The target was a bacterial cupin type-1 domain-containing protein.

Target sequence: MPRPVPLPTAPLTLPHCRPATGRDVLSALLASAHTTFDEIRRGCPDRRVAAMGTVRGTGPGVSFAELAGILERDHPVELRYPFEGSEHVGGAAWLGSELLGKTETAGVAKLHWKAGANDLPMHTHETSDRLIVVLEGRGFFHCSDKTVERFDGSDVRTVAARERDVFVFTRGVVHTFSTADSGMTLLSCHLPYLPLDDPAQYRLPACRWTAGDPKTSLDEPLVTLGRWSSLT

Starting minibinder sequence: MSVIIISIKVIDDDGNLLMLIYPAIVFDDDGNPLFIYAAAYEYDPDGEDPEEFEKEAEEDFEKEVEKLKKKYKK

Co-folded model of the target and the binder:
């Protein structure tokens, strides 16, 4: 059995005698995201990574759906449409510097894809890593192993996105999301968070690709697309 | 206590396992985040097959989380 080489994360020292707040939960989620990307950079240096995971295990006081609800109770923000240049995508963001009271460049976005949202083009974030959790609903994650300069639509992989699925992608990964018969809600950790009007926020390939204007087909049932998670 | 574990599999372009990452958030009985813990397990293709490796990594990770839960109950 290979022996693990854990990189210990410092335990969060949180006040023990008060109710959990959205800030406390957000801090723990962001710390988990930072650790995830540190481990990817260590184990997969100099490579664009698109990885998939899942959330499991819950406690009596915190369900997965309740995680976003704690954020809303402490930091109520209405979702705004359009978001990220799509009429069918709405969003709101919480900046780490505003939430944690520190010079923190991370942020969290709550994103909602309406059903039938298929107009967000393939793009990349060249200076930002993302860890994204599906909070509810279902849709699709689309990605490519090509750089933004080489993307031509020929190698798009499509993976079903369902409640509790996690998508992790490092800077430079060409990707997008879409929905069909259901909307979906995502919680996205941005490392760093880039304002929407930052010229480094998005870079689009010359080959424009959206789920609504596809070379992509879902040739396999969604169960078959889940083979990626079954490579154990 | 309660635990949320995120199980992440990193694979290469050919679908070969590269590593497993397990970030976890542990909550007390009141729903407060108590601590986080994460471990990464790098796959050696010359070692065990991927299915056995994942099983052993998950068991090892959960054992470490249980040790930490005991430490923090004090």
């Amino acid at each position: 059995m290979p022996r693990p080489v854990p990189l210990p994360t410092a335990p969060l020292t949180l006040p023990h005698c008060r109710p959990a707040t959205g800030r406390d939960v957000l801090s723990a989620l962001l710390a988990s995201a930072h650790t995830t990307f540190d481990e990817i950079r260590r184990g997969c240096p100099d490579r664009r990574v698109a990885a998939m995971g899942t959330v499991r295990g819950t406690g009596p006081g915190v369900s997965f759906a309740e995680l976003a609800g704690i954020l809303e109770r402490d930091h109520p923000v209405e979702l705004r449409y359009p978001f990220e240049g799509s009429e069918h995508v709405g969003g709101a963001a919480w900046l780490g510097s505003e939430l944690l009271g520190k010079t923190e460049t991370a942020g969290v976005a709550k994103l909602h894809w309406k059903a039938g949202a298929n107009d967000l083009p393939m793009h990349t974030h060249e200076t930002s890593d993302r860890l994204i959790v599906v909070l509810e609903g279902r849709g699709f994650f689309h990605c490519s192993d090509k750089t933004v300069e080489r993307f031509d639509g020929s190698d798009v992989r499509t993976v079903a996105a369902r409640e509790r699925d996690v998508f992790v992608f490092t800077r430079g990964v060409v990707h997008t999301f879409s929905t069909a018969d259901s909307g979906m809600t995502l919680l996205s950790c941005h490392l760093p968070y880039l304002p929407l009007d930052d010229p480094a926020q998005y870079r689009l390939p010359a080959c424009r690709w959206t789920a609504g204007d596809p070379k992509t087909s879902l040739d396999e049932p969604l169960v078959t697309l889940g083979r990626w998670s079954s490579l154990t | 206590m309660s635990v949320i574990i995120i199980s992440i599999k990193v694979i290469d372009d050919d679908g070969n396992l590269l590593m497993l990452i397990y970030p976890a958030i542990v909550f007390d009985d009141d729903g407060n985040p108590l601590f986080i813990y994460a471990a990464a397990y790098e796959y050696d293709p010359d070692g065990e097959d991927p299915e056995e490796f994942e099983k052993e990594a998950e068991e090892d990770f959960e054992k470490e989380v249980e040790k930490l839960k005991k430490k923090y109950k004090k």

All structures and binding outcomes described here were computed, and none was measured experimentally.

## Variant 1

The binder mutations I6→R and P50→R ranked far worse than the starting design, the initial reference. I6, in the binder's first strand, had rested against target V166, whereas helical P50 had no consistent partner. The variant could not be placed reliably, possibly because arginine brought a charge into a hydrophobic contact.

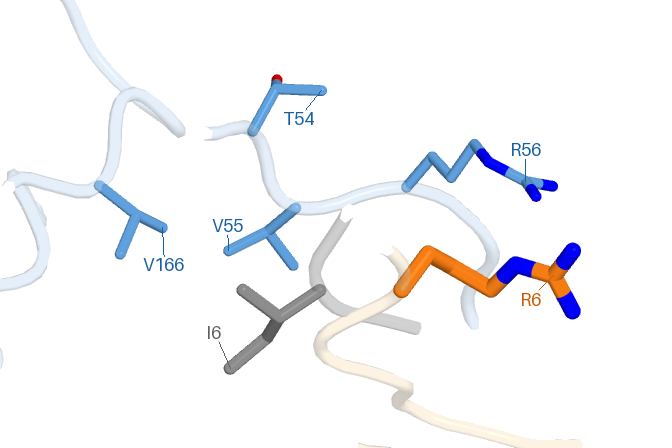
I6→R laid onto the earlier design's pose near target T54, V55, R56 and V166, with the old side chain gray, the new one orange and target residues blue. Here and below, any dashes link polar atoms that lie close in one sampled model; the text goes by what most predictions agree on, which may be fewer bonds.

## Variant 2

With S2→I and F53→L, computed binding fell sharply. Binder position 2 kept its contact with target G59, but the smaller leucine in the helix only grazed target P2, which F53 had lain against. Binder Y37 reached target T9, while binder S7 lost its hydrogen bond to target R56. Neither mutation could be blamed individually.

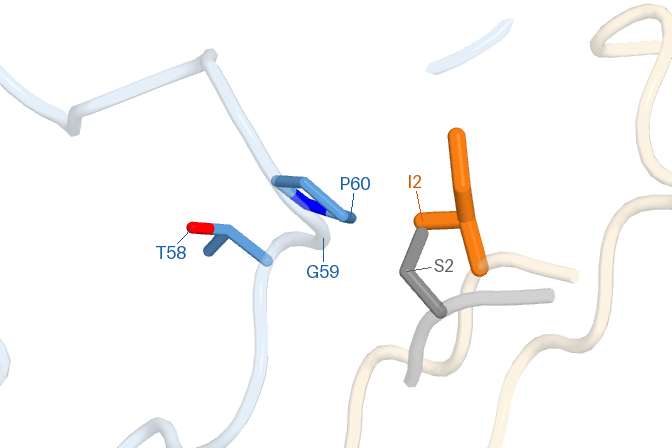
S2→I beside target T58, G59 and P60.

## Variant 3

Combining I6→E with E51→Y also ranked far worse. No dependable binding arrangement emerged to replace the contacts of binder I6 with target V166 and binder E51 with target T232. Both charges had now fared badly at position 6, suggesting a need for a nonpolar side chain, although each came with another mutation.

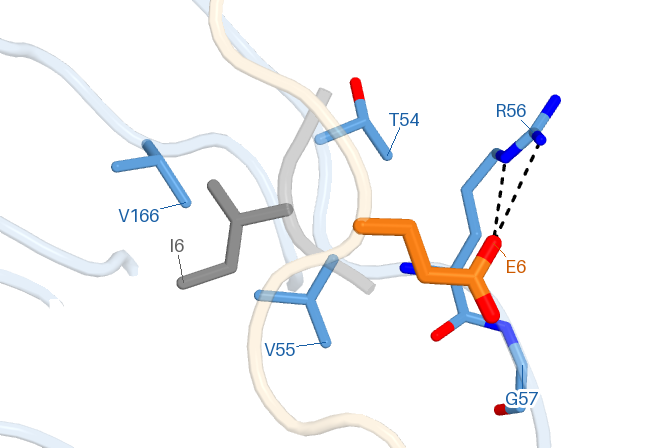
I6→E near target T54, R56 and V166.

## Variant 4

The variant carrying I21→Y and P50→N was predicted to bind far more weakly, and its position on the target was uncertain. I21, in the binder's second strand, had sat against T36 and I40 of a target helix. Tyrosine may have been too bulky there, though an effect of replacing the proline was not excluded.

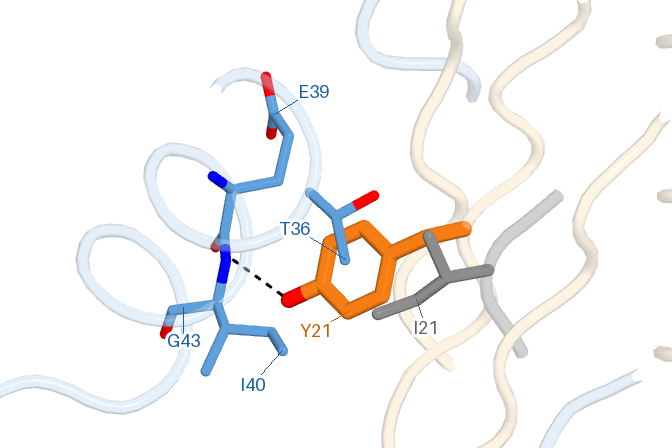
I21→Y beside target T36, E39, I40 and G43.

## Variant 5

K9→F together with N32→L lowered computed binding. Binder position 9 still paired its backbone with target M52, but traded a hydrogen bond to target S229 for contact with L231. In a binder loop, L32 touched target H16 and A20 without the hydrogen bond N32 had made to the A20 backbone. The greasier contacts apparently did not repay the lost polar ones.

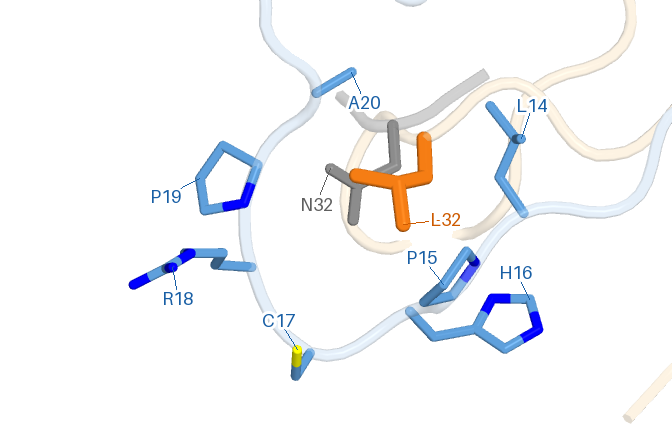
N32→L at the target loop from L14 to A20.

## Variant 6

A large drop in predicted binding followed D12→E and I21→T, and the complex could not be modelled with confidence. Binder D12 had only brushed target R47, so position 21 was the likelier cause. Threonine is branched like isoleucine, but its hydroxyl may have suited the surface around target I40 poorly.

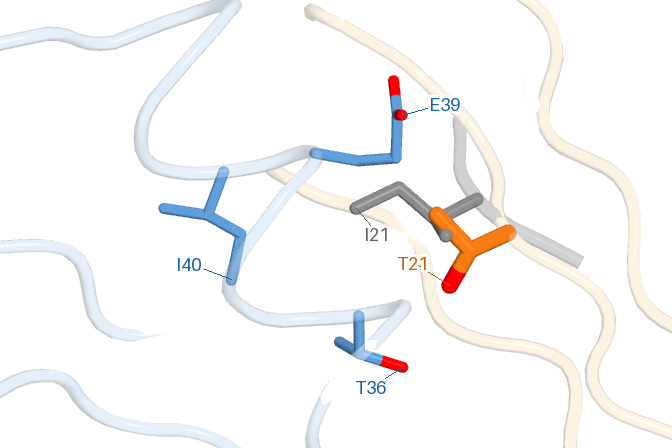
I21→T beside target T36, E39 and I40.

## Variant 7

I21→Y, this time with E56→D, ranked far worse than the reference. The tyrosine met target E39 instead of T36 and I40, and the shorter D56 scarcely reached target M1. Binder S7 lost its hydrogen bond to target R56, and binder E42 its salt bridge to target R42. The ring may have displaced the binder's sheet.

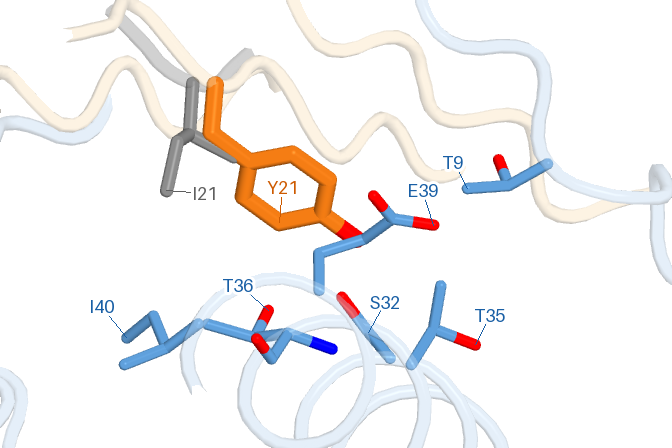
I21→Y with target S32, T35, T36, E39 and I40.

## Variant 8

Computed binding went down steeply with I8→F and Y72→I. Binder I8 had contacted target V168, and Y72, near the end of the binder's helix, had covered target P11. No reliable placement was found, so crowding by the new ring at position 8 and loss of the ring at 72 both remained plausible.

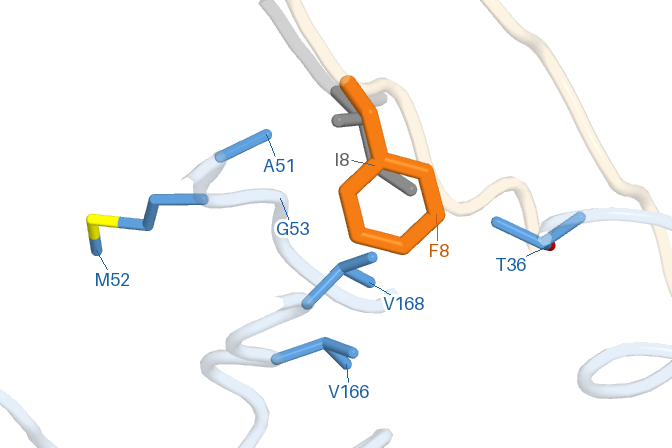
I8→F near target A51, G53, V166 and V168.

## Variant 9

The pair I11→L and I21→V was predicted to bind better and became the reference. Binder position 11 gave up its contact with target W228, while V21 kept target T36 and exchanged I40 for E39. Elsewhere, binder I4, I25 and F27 gained contacts with target V62, S32 and L67, respectively. A smaller, still nonpolar residue at 21 may have let the sheet settle closer, though its effect was not isolated.

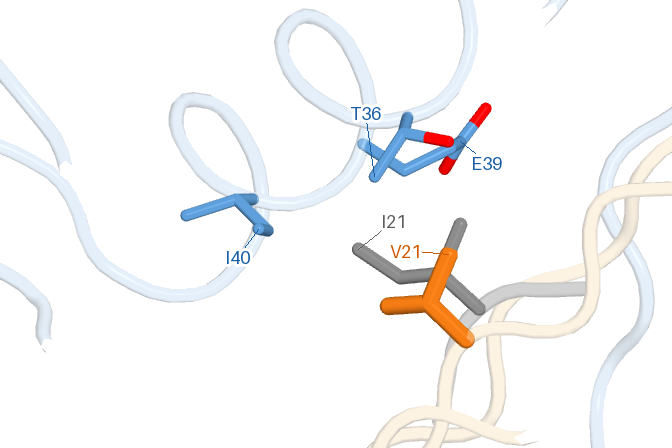
I21→V beside target T36, E39 and I40.

## Variant 10

Adding F35→Y and A40→G, both in the binder's third strand, gave a design that ranked worse. Y35 met target P11 more fully, G40 made a backbone hydrogen bond to target E39, and binder E42 gained contact with target G43. However, binder I4 and I6 parted from target F64, and I4 from V62 as well, which perhaps outweighed the gains.

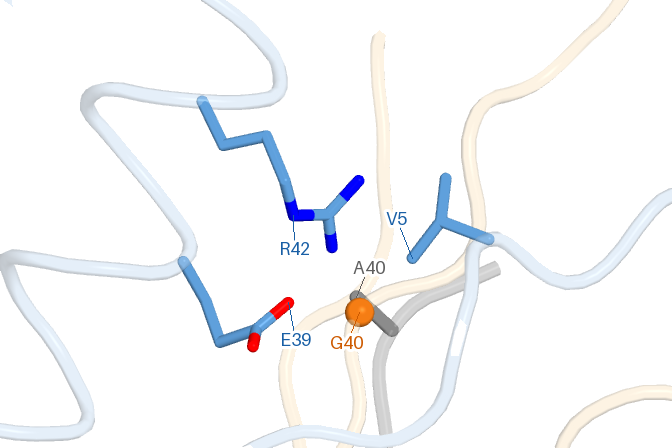
A40→G near target V5, E39 and R42.

## Variant 11

M19→R, P23→L, A39→I and A40→K together were predicted to bind far worse, with no trustworthy model of the complex. Binder M19 had lain against target G43 and C44, and A40 against target E39. Binder P23 had lightly touched target S32 and T36, and A39 target L7. Added bulk and charge may have obstructed the sheet's approach to the target helix.

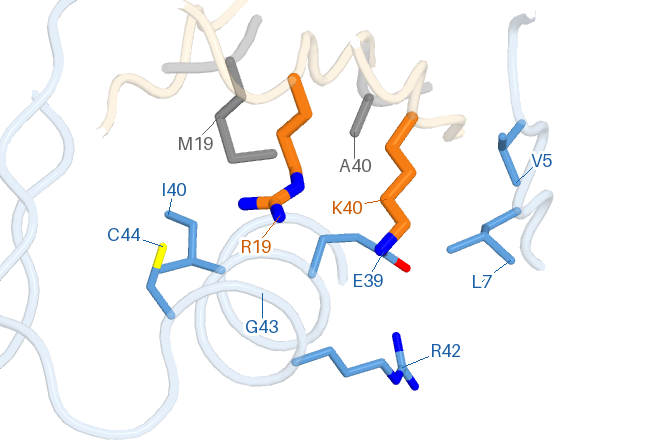
A40→K and M19→R near target E39, R42, G43 and C44.

## Variant 12

With D12→M, F27→S, I36→T and A40→I, the design ranked far below the reference. Binder S27 lost target L67 and nearly lost V62, while binder T36 touched target A28 in place of L12 and S32. Binder I40 added target L7, but M12 found no lasting partner. Replacing large hydrophobic side chains with small polar ones probably contributed to the decline.

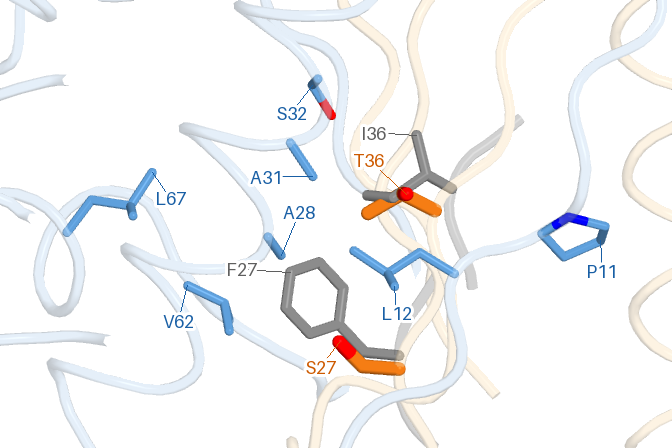
I36→T and F27→S with target L12, A28, S32, V62 and L67.

## Variant 13

L11→P, N32→D, F35→L and F53→L left computed binding essentially unchanged, and the reference was kept. Binder P11 reached target A51, and L35 gained backbone pairing with target L12. Conversely, binder D32 lost asparagine's hydrogen bonds to the target R18 and A20 backbone, L53 left the interface, and I4 and I6 lost target F64. Gains and losses may have cancelled, and leucine at 53 was evidently tolerable in this setting.

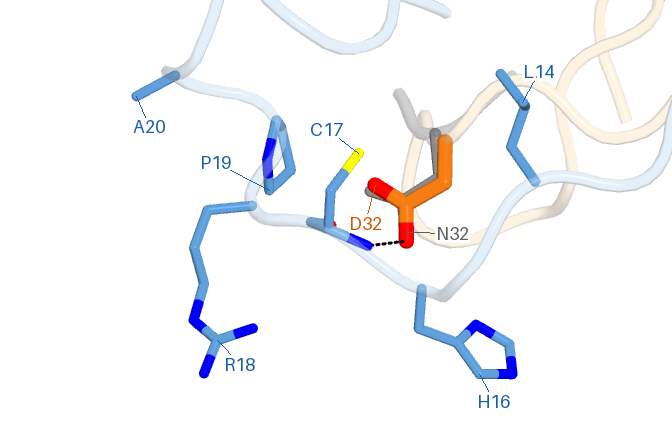
N32→D near target H16, R18, P19 and A20.

## Variant 14

Predicted binding weakened with E42→Y and F53→I. Both improved their local contacts, binder Y42 meeting target L7 and G43, and I53 meeting target P4. Yet binder I4, I6 and I25 lost target V62, F64 and S32, respectively, suggesting that a gain at one edge of the interface had loosened the rest.

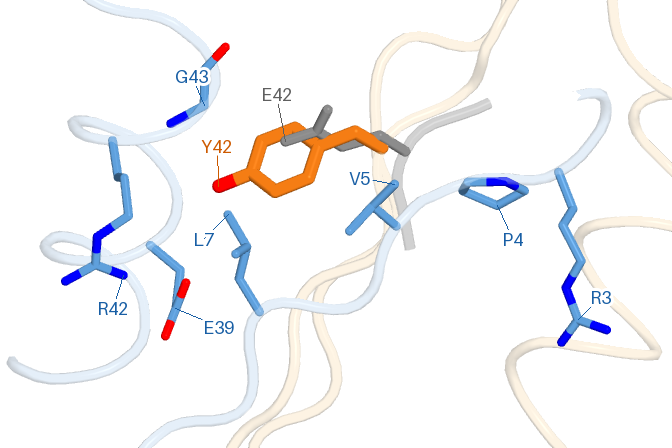
E42→Y near target P4, L7, R42 and G43.

## Variant 15

I25→Q with A40→L ranked far worse. Binder Q25 kept target A28 but lost L29 and S32, and the larger L40 reached nothing beyond target E39. Despite some new contacts elsewhere, binder I4 and I6 again left target F64. Polarity at 25, bulk at 40, or both may have unsettled the sheet.

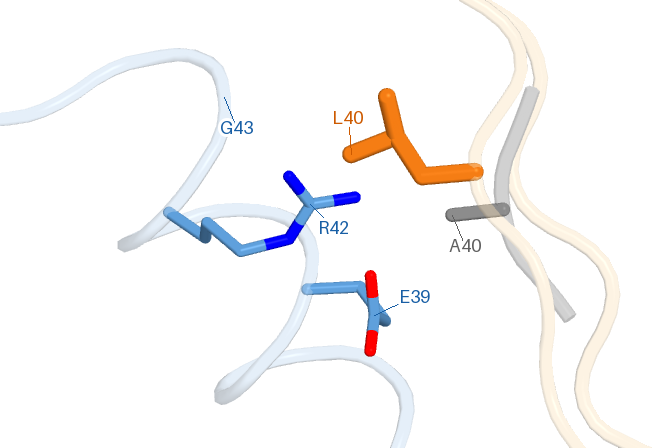
A40→L beside target E39, R42 and G43.

## Variant 16

Carrying M19→L, A40→G, E42→L and A57→S, this variant was predicted to bind more tightly and replaced the reference. Binder L19 retained target G43 and C44, and S57 only skimmed target P2. Binder G40 and L42 formed new backbone hydrogen bonds with target V5 and R3, respectively, with G40 also bonding to target E39.

The third strand thus paired with the target's N-terminal segment, a plausible source of the gain. Glycine may have made room for this, but it had not produced that pairing in variant 10, so the accompanying mutations probably mattered.

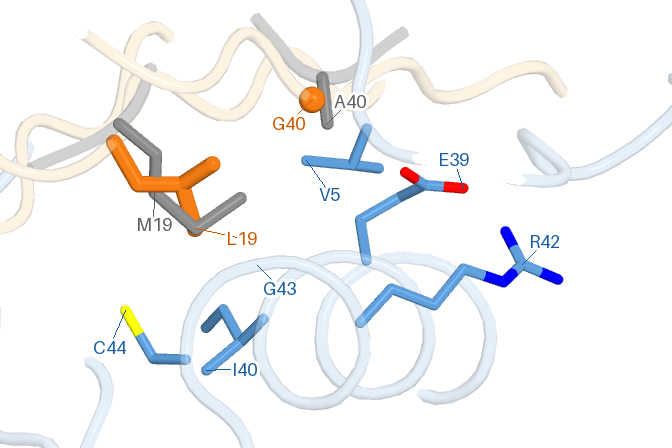
M19→L and A40→G with target V5, E39, G43 and C44.

## Variant 17

L18→A, I25→Y, L34→Y and E62→M sharply reduced computed binding. Binder A18 no longer reached target C44 or R47, Y34 touched target H16 but lost backbone pairing with L14, and M62 could not keep the salt bridge to target R56. Binder G40 also came unpaired from target V5. Although binder Y25 added target L29 and F64, this apparently did not compensate.

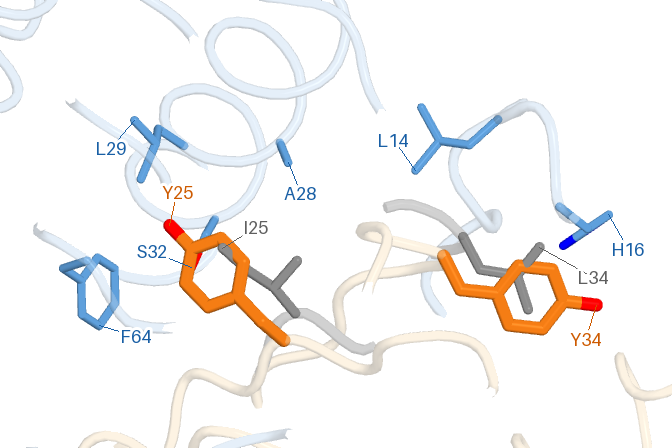
I25→Y and L34→Y with target L14, H16, A28, S32 and F64.

## The final design and the target's preferences

Variant 16 was the best design and ranked far better than the start, with a confidently predicted interface. It carried I11→L, I21→V, M19→L, A40→G, E42→L and A57→S.

Final sequence: MSVIIISIKVLDDDGNLLLLVYPAIVFDDDGNPLFIYAAGYLYDPDGEDPEEFEKESEEDFEKEVEKLKKKYKK

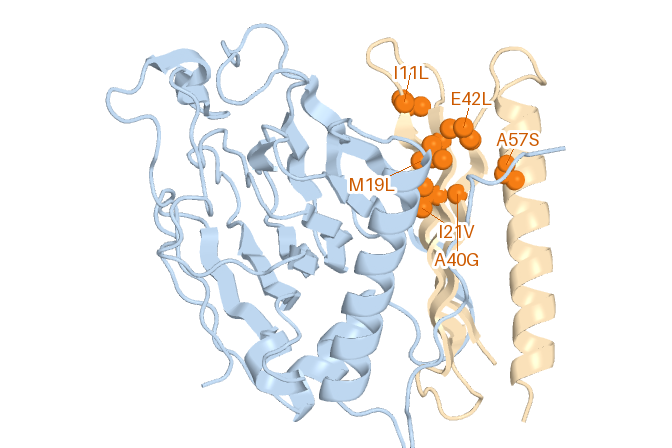
The final complex, with the target pale blue, the binder pale orange and side chains that differ from the start as orange spheres.

The predictions favored a binder sheet paired with the target backbone along both edges. Binder positions 3, 5, 7 and 9 followed target T58, R56, T54 and M52, while 34, 36, 40 and 42 followed target L14, L12, V5 and R3.

Between these edges, the favored side chains were mostly hydrophobic. Binder I4, I6, I8 and F27 covered target V62, F64, L67, V166 and V168, while binder L18, L19, V21, I25 and I36 lined the target surface from A28 to R47. Small residues suited the positions facing target E39, with valine at 21 and, alongside L42, glycine at 40. Polar anchors were retained from binder S7, E58 and E62 to target R56, and from binder N32 to the target R18 and A20 backbone.

Because mutations were always combined, the preferences at individual positions remained inferences. The predictions disfavored charge at binder position 6, aromatic bulk at 8 and 21, polar replacements at 21, 25, 27 and 36, and side chains larger than alanine at 40.